Student: Here is the target, a looped-hinge helix DNA binding domain of the AbrB family, from Halanaerobiales: MRATGIVRKIDNLGRVVIPKEIRTKMKIDNGNTLEIFVDKDDTVVLKKYSPVKELGNLKSYIDTLEETTDCKVIISDTDKILETSSQLKDYSGHVLGSKVKDIIKSRKTRVINNAQDEDLCVDFRTKEENLGSLLVTPVVKQGDILGAVILSSTKKQLGNFEKKISKITAKVISKKLGL

And here is the starting design, a 94-residue minibinder: GSAEEELAEAIRVVIAAVRILMAAAGRPPPPGTRFRAEVDPSGELLIYATDSPDPDDPKAWKPVAQAKLDPDGRLTLYLFESPEEGEAAARRFR

In silico complex, binder last:
């Protein structure tokens, strides 16, 4: 644990501000969820909360979506890719690109046409840079952004069927998280 | 689209939703599982599944879910918890 030298007062409503420099370094954005811990030294600890990561059996969702939509599939939390179709396995664990993060923050399903590696992933490039269309559906529970279901296809347009199935999947995941 | 095309699309969506709910329940259908729906005049659907190599055998098809598609497009879906529950629902459906 490293001292920052930063001191802040708690206010009469129990609020304390996390300084912007710390939020930027830790990649904590508006709408992200933090889990609060109290450790044995009575220290308050705030951690980024990734309930989608703790959800078991993501592979089963991916396999089912592949069969149902004939699309490649990606499931993420708010920060990074958690699980993918086998053809996209090299993206797993990498940080989401800003365009996908912006869609997640909007809480709306949107399509990125002619997506490149940097649209999906900040810190990884492949030689096959054209991902086709990405249909990004945020996973939202009671206003909290928890992650995303992403469908990818180079072979077809992502239409109303894919949008409905992606939204149903996101809703099933959100209900499974039991918050 | 025609009414027949709208019903076919609705059935595709319902079957896809059943697959997703089965996955969520820890019971993803095996690869190659086939699905079909029976629809009654009230708009209620009974969803059957089979992984049998003989899909013409009526005993191969098991009821797995029931659904209702409202005229406003709202989908209510219930995944059966046991084969007995599914068979009981199928008897009432007929």
């Amino acid at each position: 644990m490293r001292a920052t030298g930063i001191v802040r007062k708690i206010d009469n409503l129990g609020r304390v501000v996390i300084p912007k420099e710390i939020r930027t370094k830790m990649k904590i954005d508006n709408g992200n969820t933090l889990e609060i811990f109290v450790d044995k030294d009575d220290t308050v600890v705030l951690k980024k909360y990734s309930p989608v990561k703790e959800l078991g059996n993501l592979k089963s969702y991916i396999d089912t979506l592949e069969e149902t939509t004939d699309c490649k599939v990606i499931i993420s939390d708010t920060d990074k890719i958690l699980e993918t179709s086998s053809q996209l396995k090299d993206y797993s664990g990498h940080v989401l690109g800003s365009k996908v993060k912006d869609i997640i923050k909007s809480r709306k399903t949107r399509v990125i046409n002619n997506a490149q590696d940097e649209d999906l992933c900040v810190d990884f490039r492949t030689k096959e840079e054209n991902l086709g269309s990405l249909l990004v559906t945020p996973v939202v529970k009671q206003g909290d952004i928890l992650g995303a279901v992403i469908l990818s296809s180079t072979k077809k347009q992502l239409g109303n069927f894919e949008k409905k199935i992606s939204k149903i999947t996101a809703k099933v995941i959100s209900k499974k998280l039991g918050l | 689209g025609s009414a027949e095309e709208e019903l076919a699309e609705a059935i595709r969506v319902v079957i896809a939703a059943v697959r997703i709910l089965m996955a969520a329940a820890g019971r993803p259908p095996p690869p190659g599982t086939r699905f079909r729906a029976e629809v009654d005049p009230s708009g209620e659907l009974l969803i059957y599944a089979t992984d049998s190599p003989d899909p013409d055998d009526p005993k191969a098809w098991k009821p797995v879910a029931q659904a209702k598609l409202d005229p406003d497009g709202r989908l209510t879906l219930y995944l059966f918890e046991s084969p007995e529950e599914g068979e009981a629902a199928a008897r009432r459906f007929r």

Where do they meet?

Tutor: On a mostly helical surface of the target, made of N57, S60, Y61, T64, L65, E67 and T68 along with N160, F161, K164, I165, I168, T169, V172 and K176. The binder lays its first helix across it. All structures and effects on binding here are computed estimates, not measurements.

Student: Binder I20 rests against target T169 and V172. Would swapping the starting design for the I20E mutant improve predicted binding?

Tutor: No, it's a large setback. The mutant has no reliable pose. Glutamate probably pays heavily to bury its charge in a largely nonpolar patch. The start remains our working design.

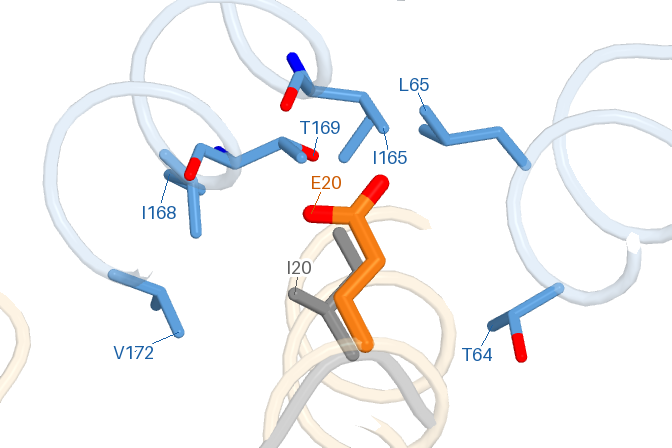
I20E, laid onto the earlier design's pose, near target L65, I165, T169 and V172, with the old side chain gray, the new one orange and target residues blue. Here and below, any dashes link polar atoms that lie close in one sampled model; the text follows the consensus of the predictions, so the two can differ.

Student: Binder R34, in the first strand, has no stable target contact. Does R34K weaken or strengthen binding?

Tutor: Neither; the prediction is steady. Lysine keeps the positive charge and also stays off the target. Binder A16 loses contact with target F161, at no evident cost. The edit isn't kept.

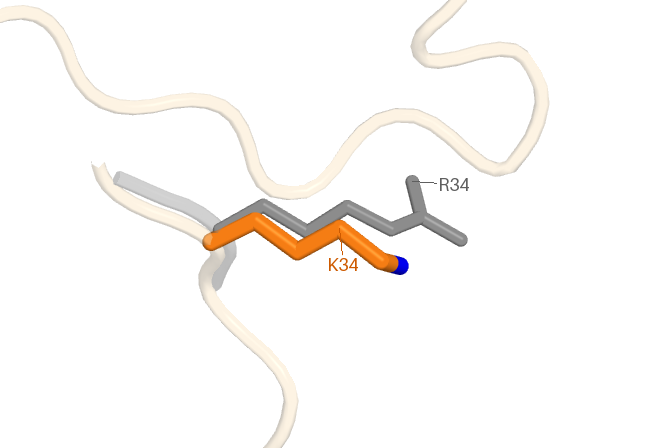
R34K, with no target residue close enough to draw.

Student: Back to binder I20, against target T169 and V172. Does I20L make it bind better?

Tutor: No, it's predicted to bind worse, and the pose becomes uncertain. Leucine is as large and greasy as isoleucine but branches farther from the backbone, so shape seems to matter here. I20 stays.

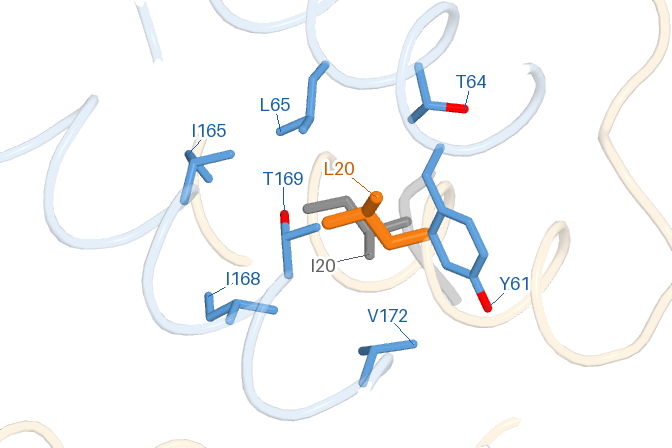
I20L among target Y61, T64, L65, I165, I168, T169 and V172.

Student: Binder P29 is in a loop, with no lasting target contact. Does the P29A mutant bind more tightly than the working design?

Tutor: Yes, more tightly, by the prediction. Alanine doesn't engage the target either, and binder A16 loses its contact with target F161, so the contacts don't explain the gain. Removing a proline may let the loop settle differently. P29A joins the working design.

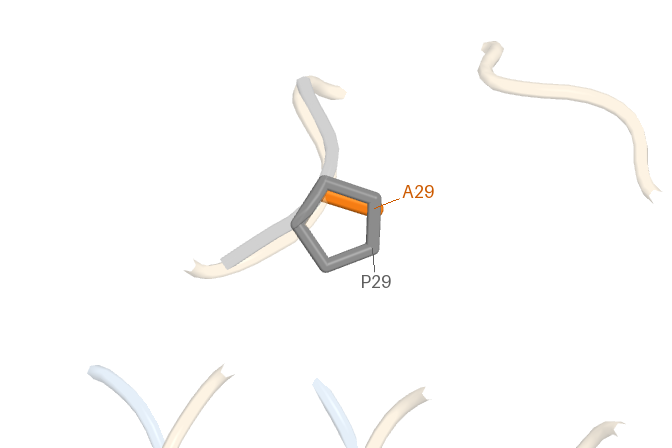
P29A, with no target residue near enough to show.

Student: Its neighbor P28 touches target S60. Would switching to the P28I mutant be an improvement?

Tutor: No, a predicted setback. Isoleucine still touches S60, so no lost contact accounts for it. Perhaps this position needs proline's ring to hold the loop in shape. We keep P28.

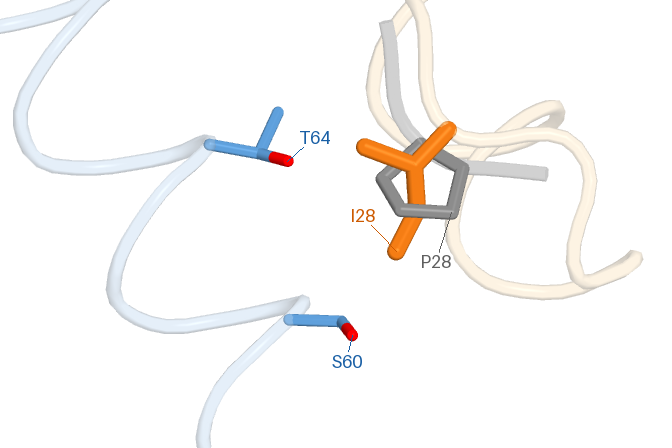
P28I beside target S60 and T64.

Student: Binder A23, in the first helix, sits against target S60, and its backbone hydrogen-bonds to N57. Does A23L weaken or strengthen binding?

Tutor: Neither; modelled binding holds steady. Leucine touches S60 and reaches Y61, but the hydrogen bond goes. Binder A24 also loses target Y61, and binder P28 loses S60. The gains and losses plausibly cancel, and the edit isn't kept.

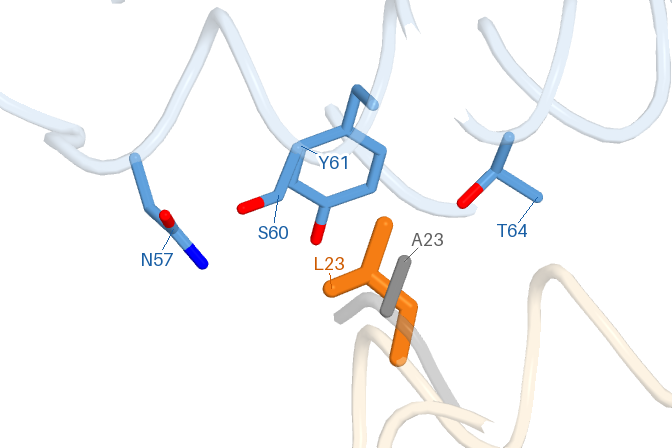
A23L with target N57, S60, Y61 and T64.

Student: Binder A24 lies against target Y61, with a backbone hydrogen bond to K176. Does A24Y make it bind better?

Tutor: No, it's expected to bind far worse, with no dependable pose. The helix probably runs so close to the target here that a ring cannot fit where a methyl group did. A24 stays.

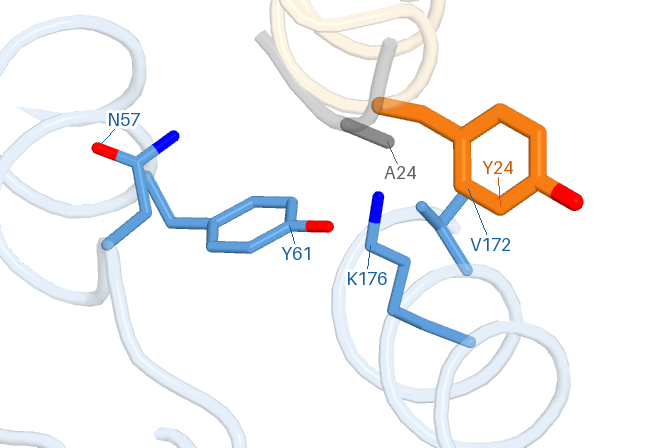
A24Y with target N57, Y61, V172 and K176.

Student: Take binder A23 again, touching target S60 and bonded to N57. Does the A23V mutant bind more tightly than the working design?

Tutor: Yes, it's predicted to bind more tightly. Valine keeps both interactions and adds target Y61 and T64. Binder I20 gains Y61 too, while A24 loses it. A compact branched side chain seems to fill the space without disturbing the hydrogen bond, as the longer leucine did. A23V is carried forward.

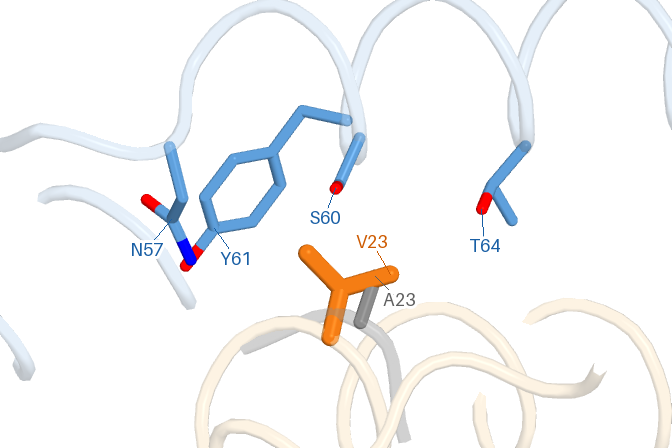
A23V with target N57, S60, Y61 and T64.

Student: Binder I20 now touches target Y61, T64, L65, T169 and V172. Would the I20F mutant improve on the working design?

Tutor: No, the predicted setback is large. Phenylalanine trades Y61 for I165 and keeps the rest, but binder V13 loses target I165, and binder A16 loses both T68 and I165. The ring probably props the helix away from its other contacts. With glutamate and leucine also faring worse, this pocket appears to select for size and shape as well as greasiness. I20 stays.

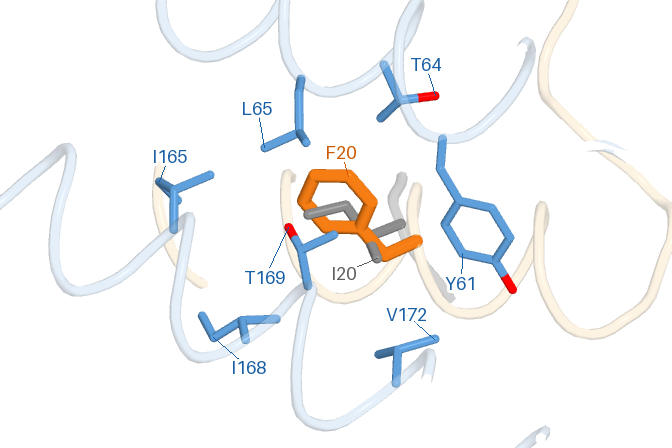
I20F among target Y61, T64, L65, I165, I168, T169 and V172.

Student: Binder R34 still has no stable target contact. In the present working design, does R34K weaken or strengthen binding?

Tutor: Neither; the prediction again holds level. Lysine makes no lasting contact, as you might expect of a conservative swap away from the interface. R34 remains.

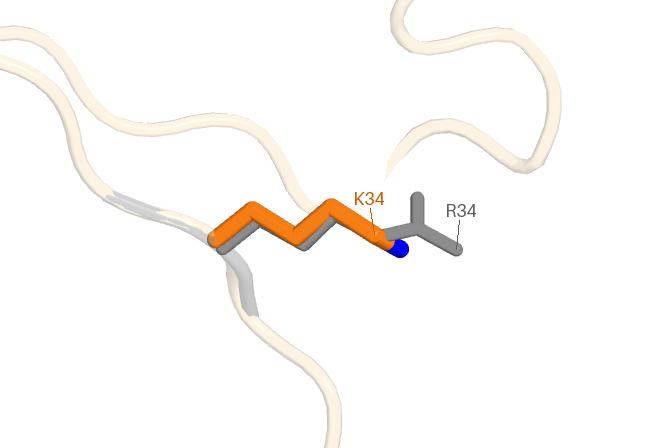
R34K, with no target residue within drawing range.

Student: Binder V23 touches target S60, Y61 and T64, and its backbone bonds to N57. Does V23Y make it bind better?

Tutor: No, predicted binding is far worse, and no trustworthy pose emerges. Valine improved on alanine, leucine only matched it, and tyrosine presumably overfills the space. We keep V23.

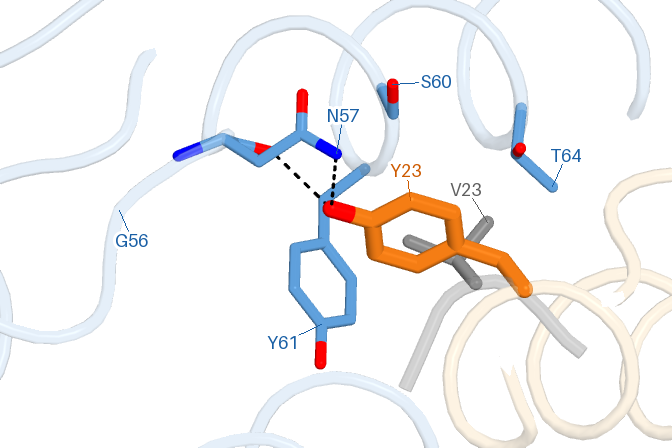
V23Y with target G56, N57, S60, Y61 and T64.

Student: Binder A16 nestles against target T68 and I165. Does the A16K mutant bind more tightly than the working design?

Tutor: No, much less tightly in the prediction, and the pose is unreliable. Lysine likely brings too much length, plus a charge, into a snug spot. This mutant can't tell us which matters more. A16 stays.

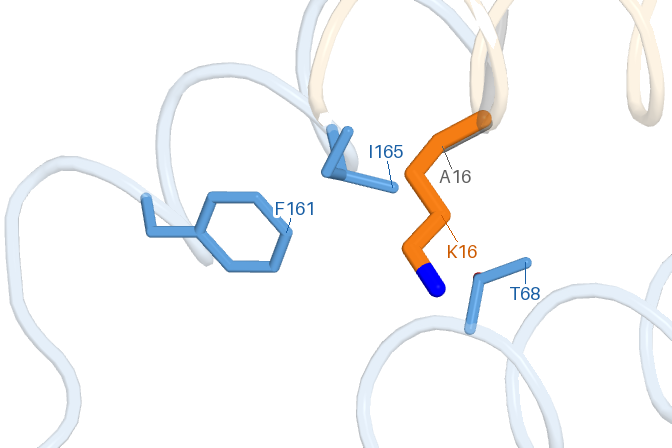
A16K with target T68, F161 and I165.

Student: Binder L21 only grazes target V172. Would swapping in the L21M mutant improve things?

Tutor: No, it's predicted to be a lateral change. Methionine makes fuller contact with V172, but one flexible hydrophobic side chain at the edge of the patch may be worth about as much as another. L21 stays.

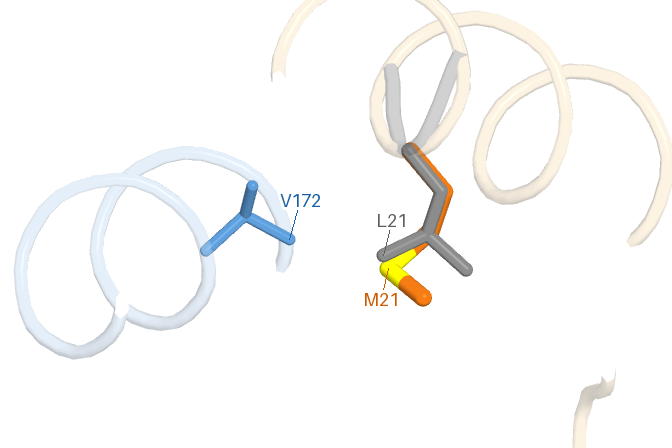
L21M beside target V172.

Student: Binder R19 lies against target E67 and forms a salt bridge with it. F35 and L77, in the binder's first and fourth strands, have no stable target contacts. Do R19M, F35W and L77I together weaken or strengthen binding?

Tutor: They strengthen predicted binding. M19 gives up the salt bridge but lies against target T64, E67 and T68, while binder V23 loses T64. W35 and I77 stay off the target. An exposed salt bridge is often worth little, so methionine's packing may outweigh it, but the strand edits could also help through the binder's fold. No mutant separates them, so none gets individual credit. All three are carried forward.

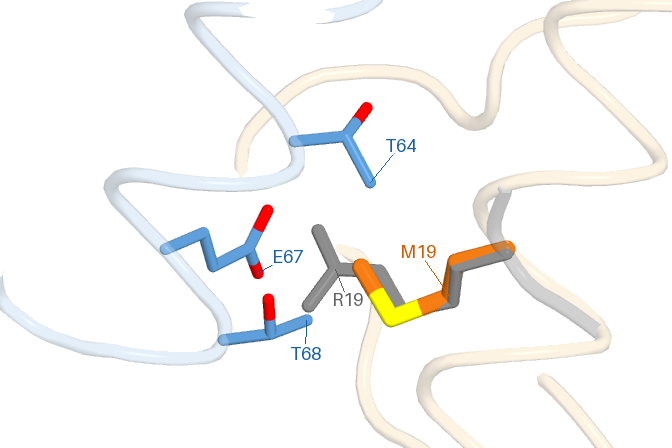
R19M with target T64, E67 and T68.

Student: Binder A60 is in a loop and has no lasting target contact. Does A60N make it bind better?

Tutor: No, computed binding stays about the same. Asparagine doesn't engage the target either, and the loop presumably tolerates a small polar residue. The edit isn't kept.

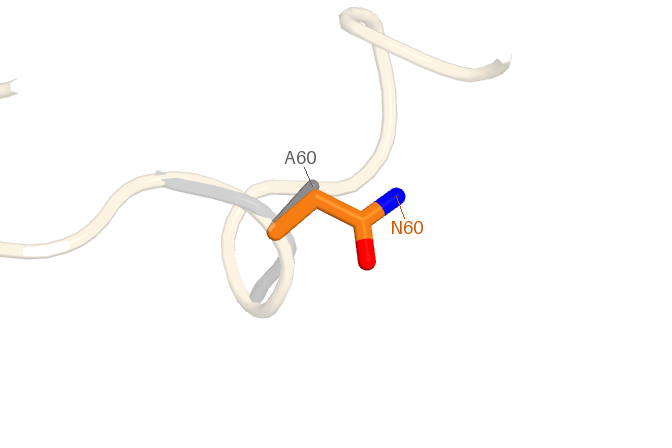
A60N, with no target residue close enough to draw.

Student: Which design comes out best overall?

Tutor: The one carrying R19M, A23V, P29A, F35W and L77I. Its predicted binding is far better than the start's, and its interface is modelled with confidence. Its sequence is: GSAEEELAEAIRVVIAAVMILMVAAGRPAPPGTRWRAEVDPSGELLIYATDSPDPDDPKAWKPVAQAKLDPDGRLTIYLFESPEEGEAAARRFR

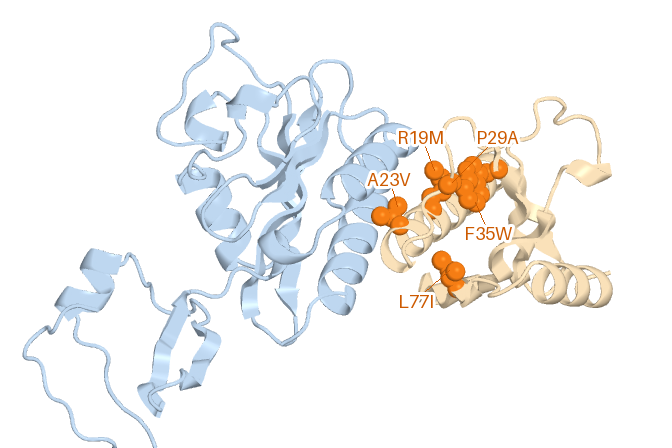
The whole final complex, with the target pale blue, the binder pale orange and side chains that differ from the start as orange spheres.

Student: So what does this target want from a binder?

Tutor: The predictions favor one close-fitting helix with a mostly nonpolar face. At one end, binder E9, R12 and V13 cover target F161, with V13 also reaching K164 and I165. In the middle, binder A16 meets target T68 and I165, A17 meets I168, and I20 sits against Y61, T169 and V172. Farther along, binder L21 touches target V172, V23 covers S60 and Y61, and A24's backbone bonds to K176.

They favor isoleucine at binder position 20, valine at 23, alanine at 16 and 24, and proline at 28. Leucine or methionine serves at 21. Alanine at 29 helps for unclear reasons, and methionine at 19 is supported only together with the two strand edits.

They disfavor charges at 16 and 20, aromatic rings at 20, 23 and 24, and even the small change to leucine at 20. Add bulk sparingly, and check that a new contact doesn't cost the neighboring residues theirs.